# Strand pairing and side-chain recognition in a minibinder for a DsbD domain

The starting design was a 70-residue minibinder with three strands and a helix, modelled against a Cytophagales protein containing a thiol:disulfide interchange protein DsbD N-terminal domain.

Target: MNFFRNTSFLIILSGLTCGNIQDNNWVSYQKSILSPQVNPDTLVLFFTINQGFHIQSHKPEDDLLIPTELYLQETNNLSFGSPAFPEPEYFYVGNFKTLVFSNELIVKVPLIYSGKLNQNSIFGKLKYQPCNNQKCFFPRELSFKIDIIN

Starting binder: NPKTYIALARATGRKKEGDLYLYKVRVKIYDDDGGEPVFRSILYLRAANESALFDILVEIVKEQVAEIEQ

In silico complex, binder last:
Amino acid sequence: MNFFRNTSFLIILSGLTCGNIQDNNWVSYQKSILSPQVNPDTLVLFFTINQGFHIQSHKPEDDLLIPTELYLQETNNLSFGSPAFPEPEYFYVGNFKTLVFSNELIVKVPLIYSGKLNQNSIFGKLKYQPCNNQKCFFPRELSFKIDIIN
Amino acid sequence: NPKTYIALARATGRKKEGDLYLYKVRVKIYDDDGGEPVFRSILYLRAANESALFDILVEIVKEQVAEIEQ
């Protein structure tokens, strides 16, 4: 039986920080489509997650993990219901596991109309925390635009 | 005046992988304004021992602080 005592580290940084921060994109917005399957109409958003990476689920099992969150710009005439995320999958690093999204993320969002649309596009942000099999990276925001054709 | 950051990291588990261990490490970084952490995450890091793990954590914390200050 192998017992491991927790080991705590305290790191204090004052003044200068050094490093070359690369601006890597781990998630790409692909497209959106309007699906009139139910009432209200549903906006379907497609994102691609780079091979070799994953992002934390929208409901991670550890409160220290940063959940994936979707924000869409609302207007006077257009708001959105709660985003429906797909079922996440377990990813294993050795004997440790976490709930993640990998490869393709498809999010469904109910549309709530209250009049005519007065804009040609909807701006959105996907907040996520990317990880590989060694470490998690700084949380990122993906900004994207959904074109509306009137 | 330069800002001070404090990182609290706790290795809560490890698994032997050949000559190295795989550590699960919980990390919180605070600035000198107090309150909630400005960064929090779980890291999975491979190191020969806890001393080597500490050196890795120092570099990761420096990188994260640099990103926070941008």
């Amino acid at each position: 039986m192998n017992f491991f005592r927790n080991t705590s580290f305290l790191i204090i940084l004052s003044g200068l920080t050094c490093g070359n921060i690369q601006d890597n994109n781990w998630v790409s917005y692909q497209k959106s489509i309007l699906s009139p399957q139910v009432n209200p109409d549903t906006l379907v958003l497609f994102f691609t997650i780079n091979q070799g990476f994953h992002i934390q689920s929208h409901k991670p099992e550890d409160d220290l993990l940063i959940p994936t969150e979707l924000y869409l710009q609302e207007t006077n005439n257009l708001s959105f219901g709660s985003p429906a995320f797909p079922e996440p999958e377990y990813f294993y690093v050795g004997n440790f596991k976490t709930l993640v999204f990998s490869n393709e993320l498809i999010v469904k969002v109910p549309l709530i109309y209250s009049g005519k649309l007065n804009q040609n596009s909807i701006f959105g942000k996907l907040k996520y925390q990317p990880c590989n099999n060694q470490k998690c990276f700084f949380p990122r925001e993906l900004s994207f635009k959904i074109d509306i054709i009137n | 005046n330069p800002k001070t950051y404090i990182a609290l990291a706790r290795a809560t588990g490890r698994k032997k992988e050949g000559d190295l261990y795989l550590y699960k490490v919980r990390v919180k970084i605070y600035d000198d304004d107090g309150g909630e952490p400005v960064f929090r995450s779980i890291l999975y890091l491979r190191a020969a021992n806890e001393s080597a793990l500490f050196d890795i954590l120092v570099e990761i914390v420096k990188e994260q602080v640099a990103e926070i200050e941008q």

The binder's first strand paired with the target backbone from T7 to G15, while its helix covered target F9, I11 and L13. Its other strands met target D62 to L65, V93, F96 and the loop around K135. All structures and binding effects described here were computed, and none was measured.

## I6T + A9L + R10E

This variant left predicted binding essentially unchanged. Binder L9 reached target I11 as well as F9, and E10 added a hydrogen bond to target N6. Polar contacts with target S14, D63 and T17 disappeared, perhaps offsetting those gains. The starting design remained the current lead.

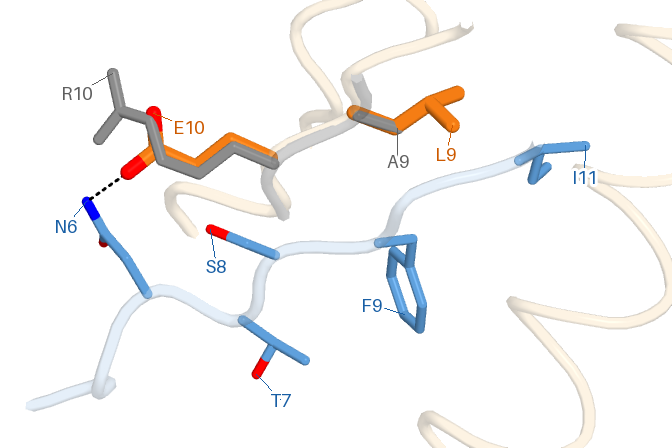
A9L and R10E beside target N6, S8, F9 and I11, with old side chains gray, new ones orange and target residues blue. In every panel, a dashed line is a polar contact in that particular model; the text follows the consensus of the predictions, so the two can differ.

## E67R

Predicted affinity fell sharply with E67R, which was discarded. The helix glutamate had rested against target I21 and F138, whereas the variant could not be placed reliably. A positive charge may be unwelcome so close to target R140.

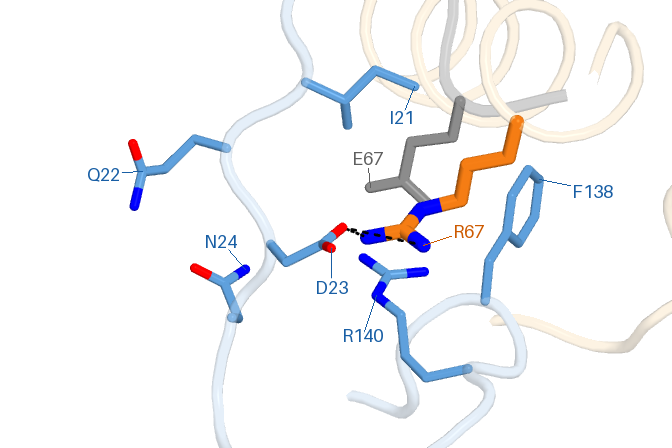
E67R near target I21, F138 and R140.

## T4I + R10T + K15I

Predicted binding improved, making this variant the current lead. Binder T10 still touched target N6 and gained a hydrogen bond to S8. Binder I15 packed against target N95 and F96, where lysine had only grazed N95, while I4 traded a hydrogen bond to target S14 for packing. Threonine and isoleucine both suit strands, but no single mutation could be credited.

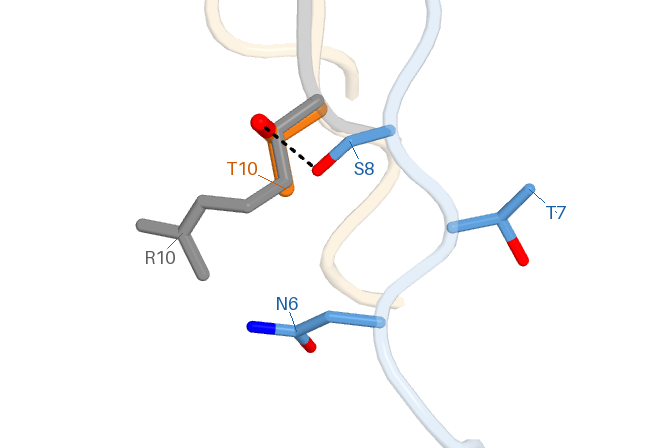
R10T alongside target N6, T7 and S8.

## I4T + T10R + Q64H

Two reversions combined with Q64H reduced predicted binding, and the lead was retained. Binder T4 recovered its hydrogen bond to target S14, R10 lost the one to S8, and H64 only brushed target K135 and C136. The result was consistent with a benefit from I4 or T10, although the histidine could also have been responsible.

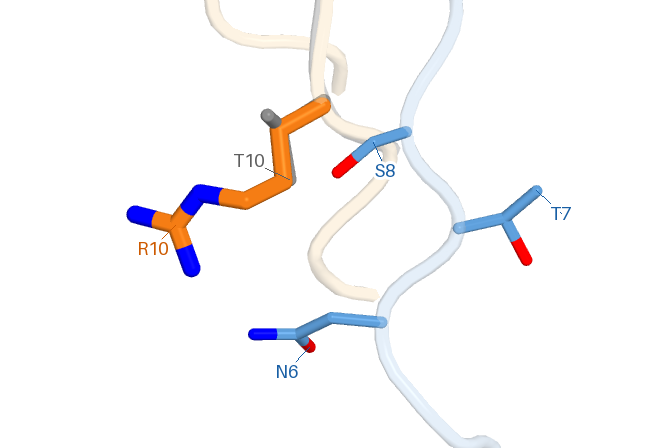
T10R alongside target N6, T7 and S8.

## Y5I + A7V + Y44N

Predicted affinity rose, and all three mutations were carried forward. Binder V7 kept its backbone pairing with target I11 and added side-chain packing there, a plausible gain on this hydrophobic strand. Binder I5 stayed paired with target L13 but lost contact with G15. Binder N44 still touched target V93 and F96, though its backbone bond to Q134 lapsed. Elsewhere, binder Q64 gained a hydrogen bond to the backbone of target C136.

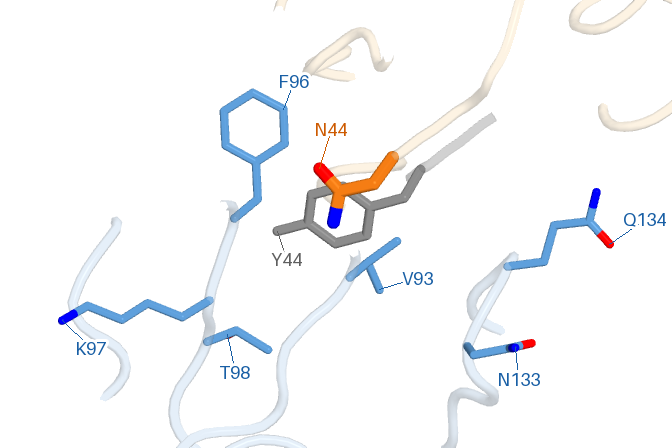
Y44N near target V93, F96 and Q134.

## P2K

P2K made no appreciable difference to predicted binding and was not adopted. Lysine lay against target G15 as proline had, suggesting little side-chain preference at this loop position.

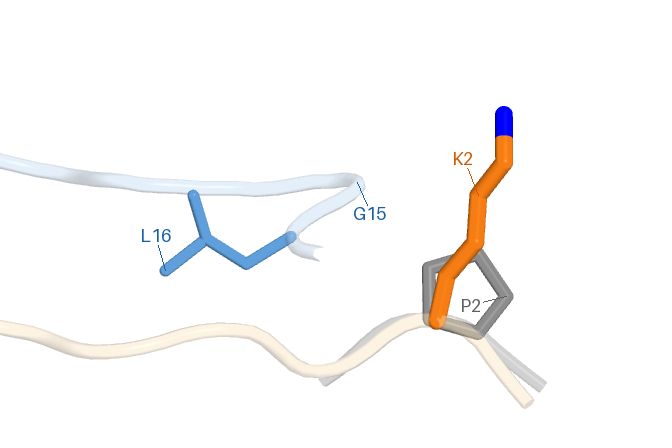
P2K beside target G15 and L16.

## I42M

Methionine at this third-strand position lowered predicted affinity, so isoleucine stayed. Binder I42 had touched target D62 and L65, whereas M42 met L64. New polar contacts formed with target D63 and C136, but binder K3 lost its backbone pairing with target G15, and binder V38 and F39 lost packing on target F138 and C136, respectively. The cost may have come from these wider adjustments.

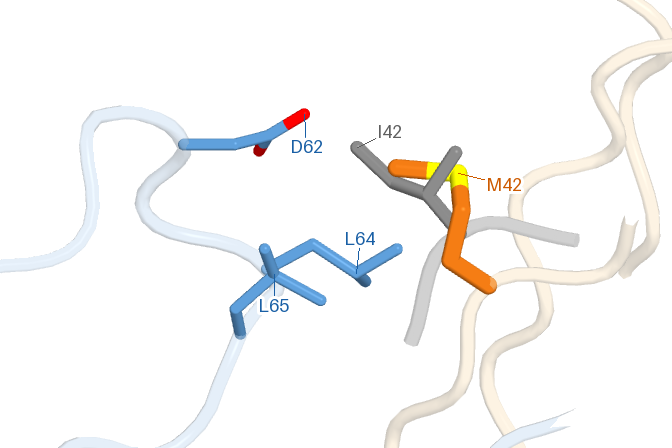
I42M among target D62, L64 and L65.

## R14M + K28I + F54Y

Predicted binding was greatly reduced, and the variant was dropped without a dependable bound structure. Binder R14 had packed against target F4, K28 against target L64, and F54 against target F9 and I11. A tyrosine hydroxyl could be awkward in that last, nonpolar contact, but its effect was not isolated.

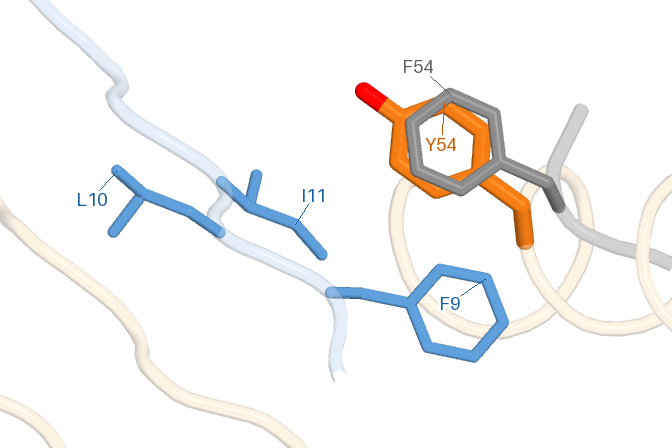
F54Y by target F9, L10 and I11.

## I6L + V58W + E67I

This combination caused a steep fall in predicted affinity and was set aside, its binding mode unresolved. Binder I6 had made little contact, but V58 had packed against target I11, where tryptophan might be too bulky. E67I also removed the carboxylate that, in the current lead, formed a salt bridge with target R140.

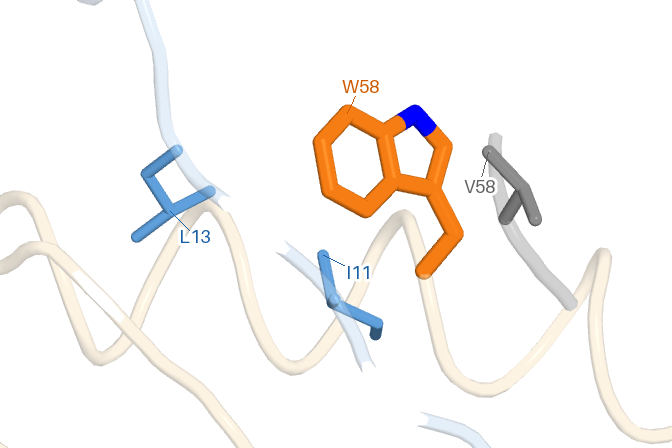
V58W next to target I11 and L13.

## E69P

With E69P, predicted binding was effectively unchanged, as was the lead. The glutamate had only skimmed target G19 and the proline made no persistent contact, so little appeared to be at stake.

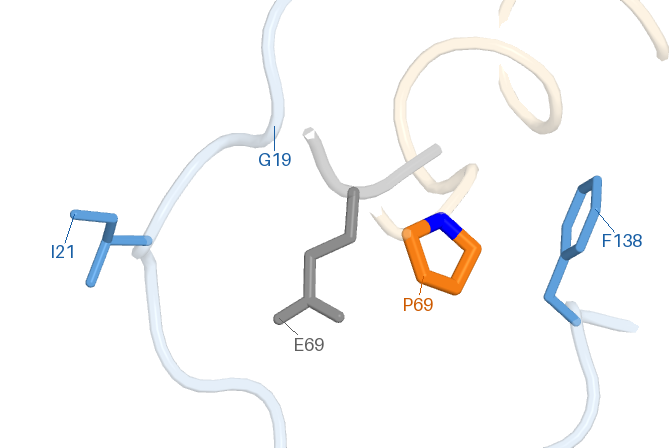
E69P in the vicinity of target G19, I21 and F138.

## R14A + R26M + V27A

Predicted affinity dropped markedly, and the variant, which found no convincing placement, was abandoned. R26M removed the charge that paired with target D62, and R14A shortened a side chain resting on target F4. Binder V27 had scarcely touched the target, though shrinking it might have weakened the binder's own sheet.

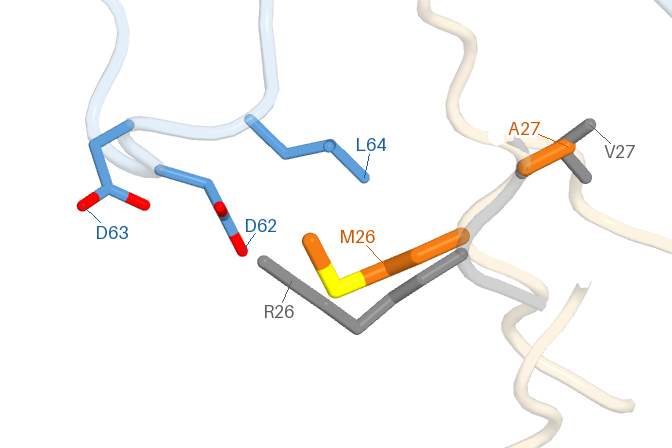
R26M and V27A near target D62, D63 and L64, with the variant laid onto the earlier design's pose.

## L8M + R26E + E63D

Predicted binding was much reduced, leaving the lead in place and the variant's position uncertain. R26E would put a negative charge beside target D62 and D63, while E63D shortened the salt-bridge partner of target K135. Either could have hurt. Binder L8 had made only glancing contact with target F9.

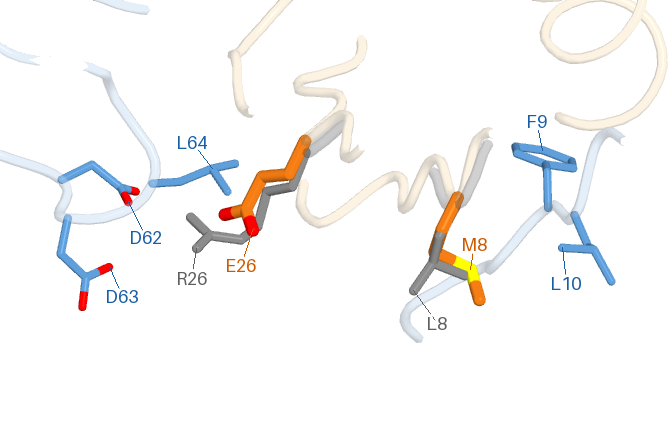
R26E and L8M with target D62, D63, L64, F9 and L10, the variant laid onto the earlier design's pose.

## K3R + T12L + L57M

These mutations brought a large loss of predicted affinity and were not kept. Binder K3 had paired through its backbone with target G15 and L16, T12 had touched target N6, and L57 had packed against target F9. No trustworthy complex emerged, and the old contacts did not identify the cause.

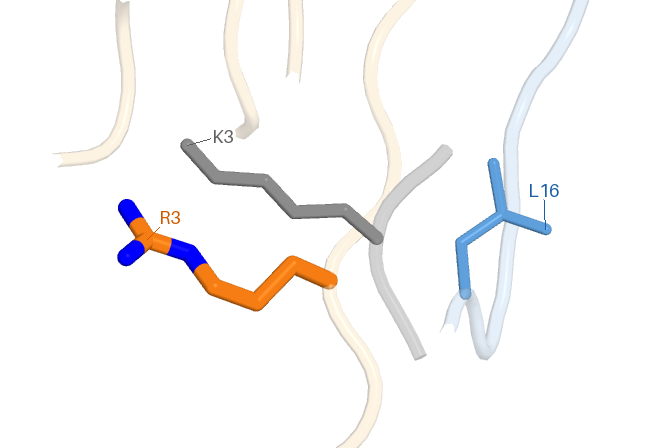
K3R beside target L16.

## I5Y + I6A + E69P

Predicted binding improved, and this variant became the current lead. The restored binder Y5 kept its pairing with target L13, A6 remained marginal, and P69 now packed against target F138. Elsewhere, binder K24 and R26 gained salt bridges to target D62 and D63, respectively, and binder S41 bonded to the backbone of target C136. Since E69P alone had been neutral, the gain presumably required one or both first-strand mutations.

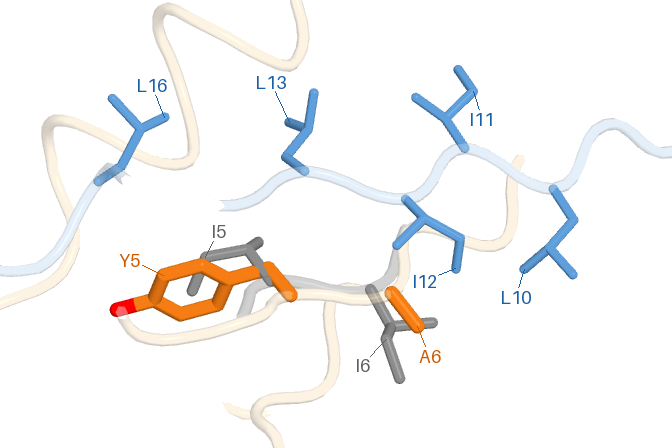
I5Y and I6A along target L10, I11, I12 and L13.

## I42M

In this background, I42M raised predicted affinity and was adopted. Binder I42 now packed against target L64 and L65 and paired with the backbone of C136. Methionine retained the L64 and C136 contacts but not L65, and binder K24 lost its salt bridge to target D62. These contacts did not explain the improvement. The opposite outcomes of one mutation suggested that its value depended on how the surrounding strand was seated.

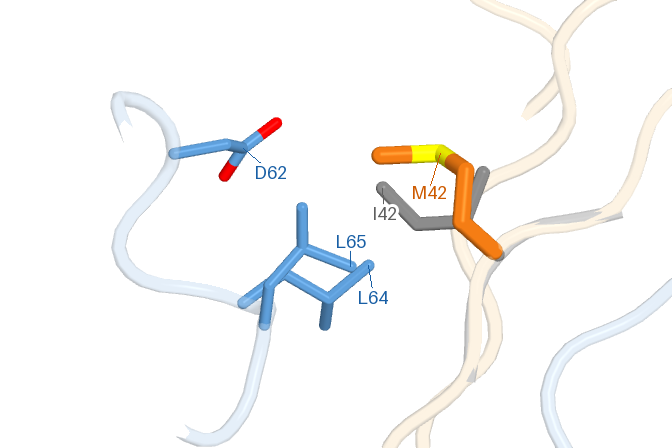
I42M among target D62, L64 and L65.

## G13S + S41W + L43Q

Predicted affinity fell, and the variant was not pursued. Binder S13 gained packing on target F96, but W41 lost serine's hydrogen bond to target C136. Binder Q43 exchanged packing on target K135 for a bond to the backbone of Q134. The backbone pairing of binder M42 and N44 with target C136 and Q134 also vanished, suggesting that the third strand had been displaced.

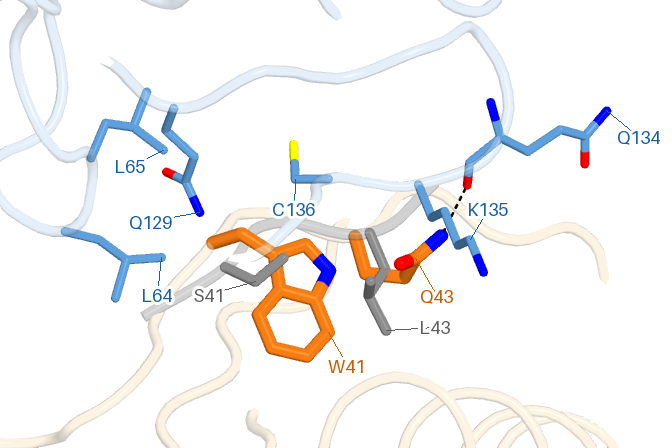
S41W and L43Q near target L64, Q134, K135 and C136.

## S41G

This single mutation greatly reduced predicted binding, so serine was retained. Glycine lost both the hydrogen bond and the packing with target C136, and binder E67 lost its hold on target F137 and F138. The small serine side chain probably helped anchor this region, and glycine's flexibility may also have loosened the strand.

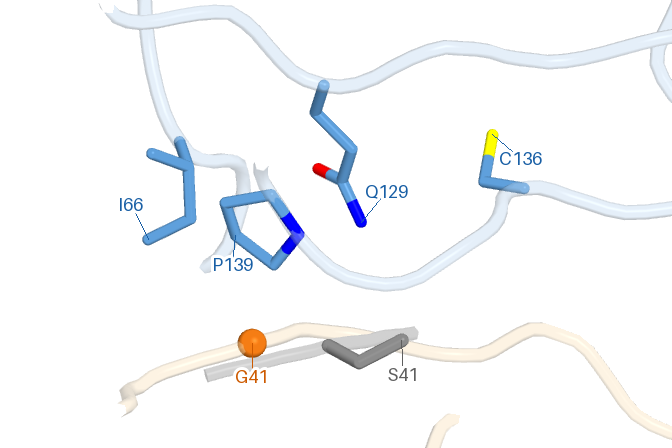
S41G near target I66, Q129, C136 and P139.

## Y23M + R26M + L45Q

Predicted affinity fell steeply, and the lead stood. Binder Y23 had packed against target F4, and R26 had engaged target D62, D63 and L64, but neither methionine kept a stable contact. Binder Q45 shifted from target Q134 to K135 and C136, bonding to the latter's backbone. That gain apparently could not compensate for the second strand's losses.

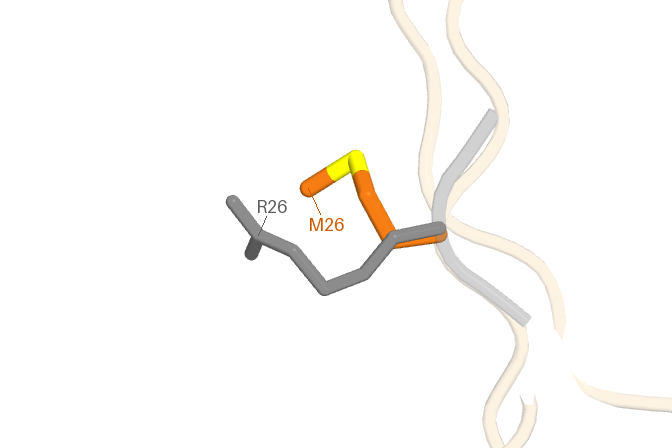
R26M with the old binder laid onto the new pose, where no target residue is close enough to be drawn.

## The final design and the target's preferences

The best design carried T4I + I6A + A7V + R10T + K15I + I42M + Y44N + E69P. Its predicted binding was greatly improved over the start, and its interface was modelled with confidence.

Final binder: NPKIYAVLATATGRIKEGDLYLYKVRVKIYDDDGGEPVFRSMLNLRAANESALFDILVEIVKEQVAEIPQ

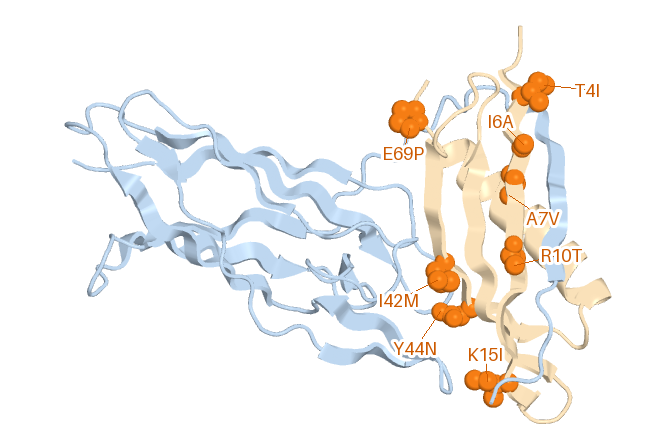
The whole final complex, with the target pale blue, the binder pale orange and side chains that differ from the start as orange spheres.

The predictions favored backbone pairing on two fronts: binder positions 3 to 11 with target T7 to G15, and binder positions 42 and 44 with target C136 and Q134. Hydrophobic binder V7, F54, L57 and V61 covered target F9 and I11, while binder I15 and L22 met target F96. Binder T10 offered a hydroxyl to target S8. Of these, V7, T10 and I15 were only introduced in combinations, so their separate benefits remained uncertain.

The clearest preferences were for serine at binder position 41, against target C136, and glutamate over arginine at binder position 67, near target F138 and R140. A positive residue at binder position 26 also appeared important opposite target D62 and D63, although it was never changed alone. Methionine at binder position 42 was favored only in the later background. The predictions argued against glycine at 41, against losing the charges at 26 and 67 and, more tentatively, against bulky or more polar replacements where the helix covered target F9 and I11.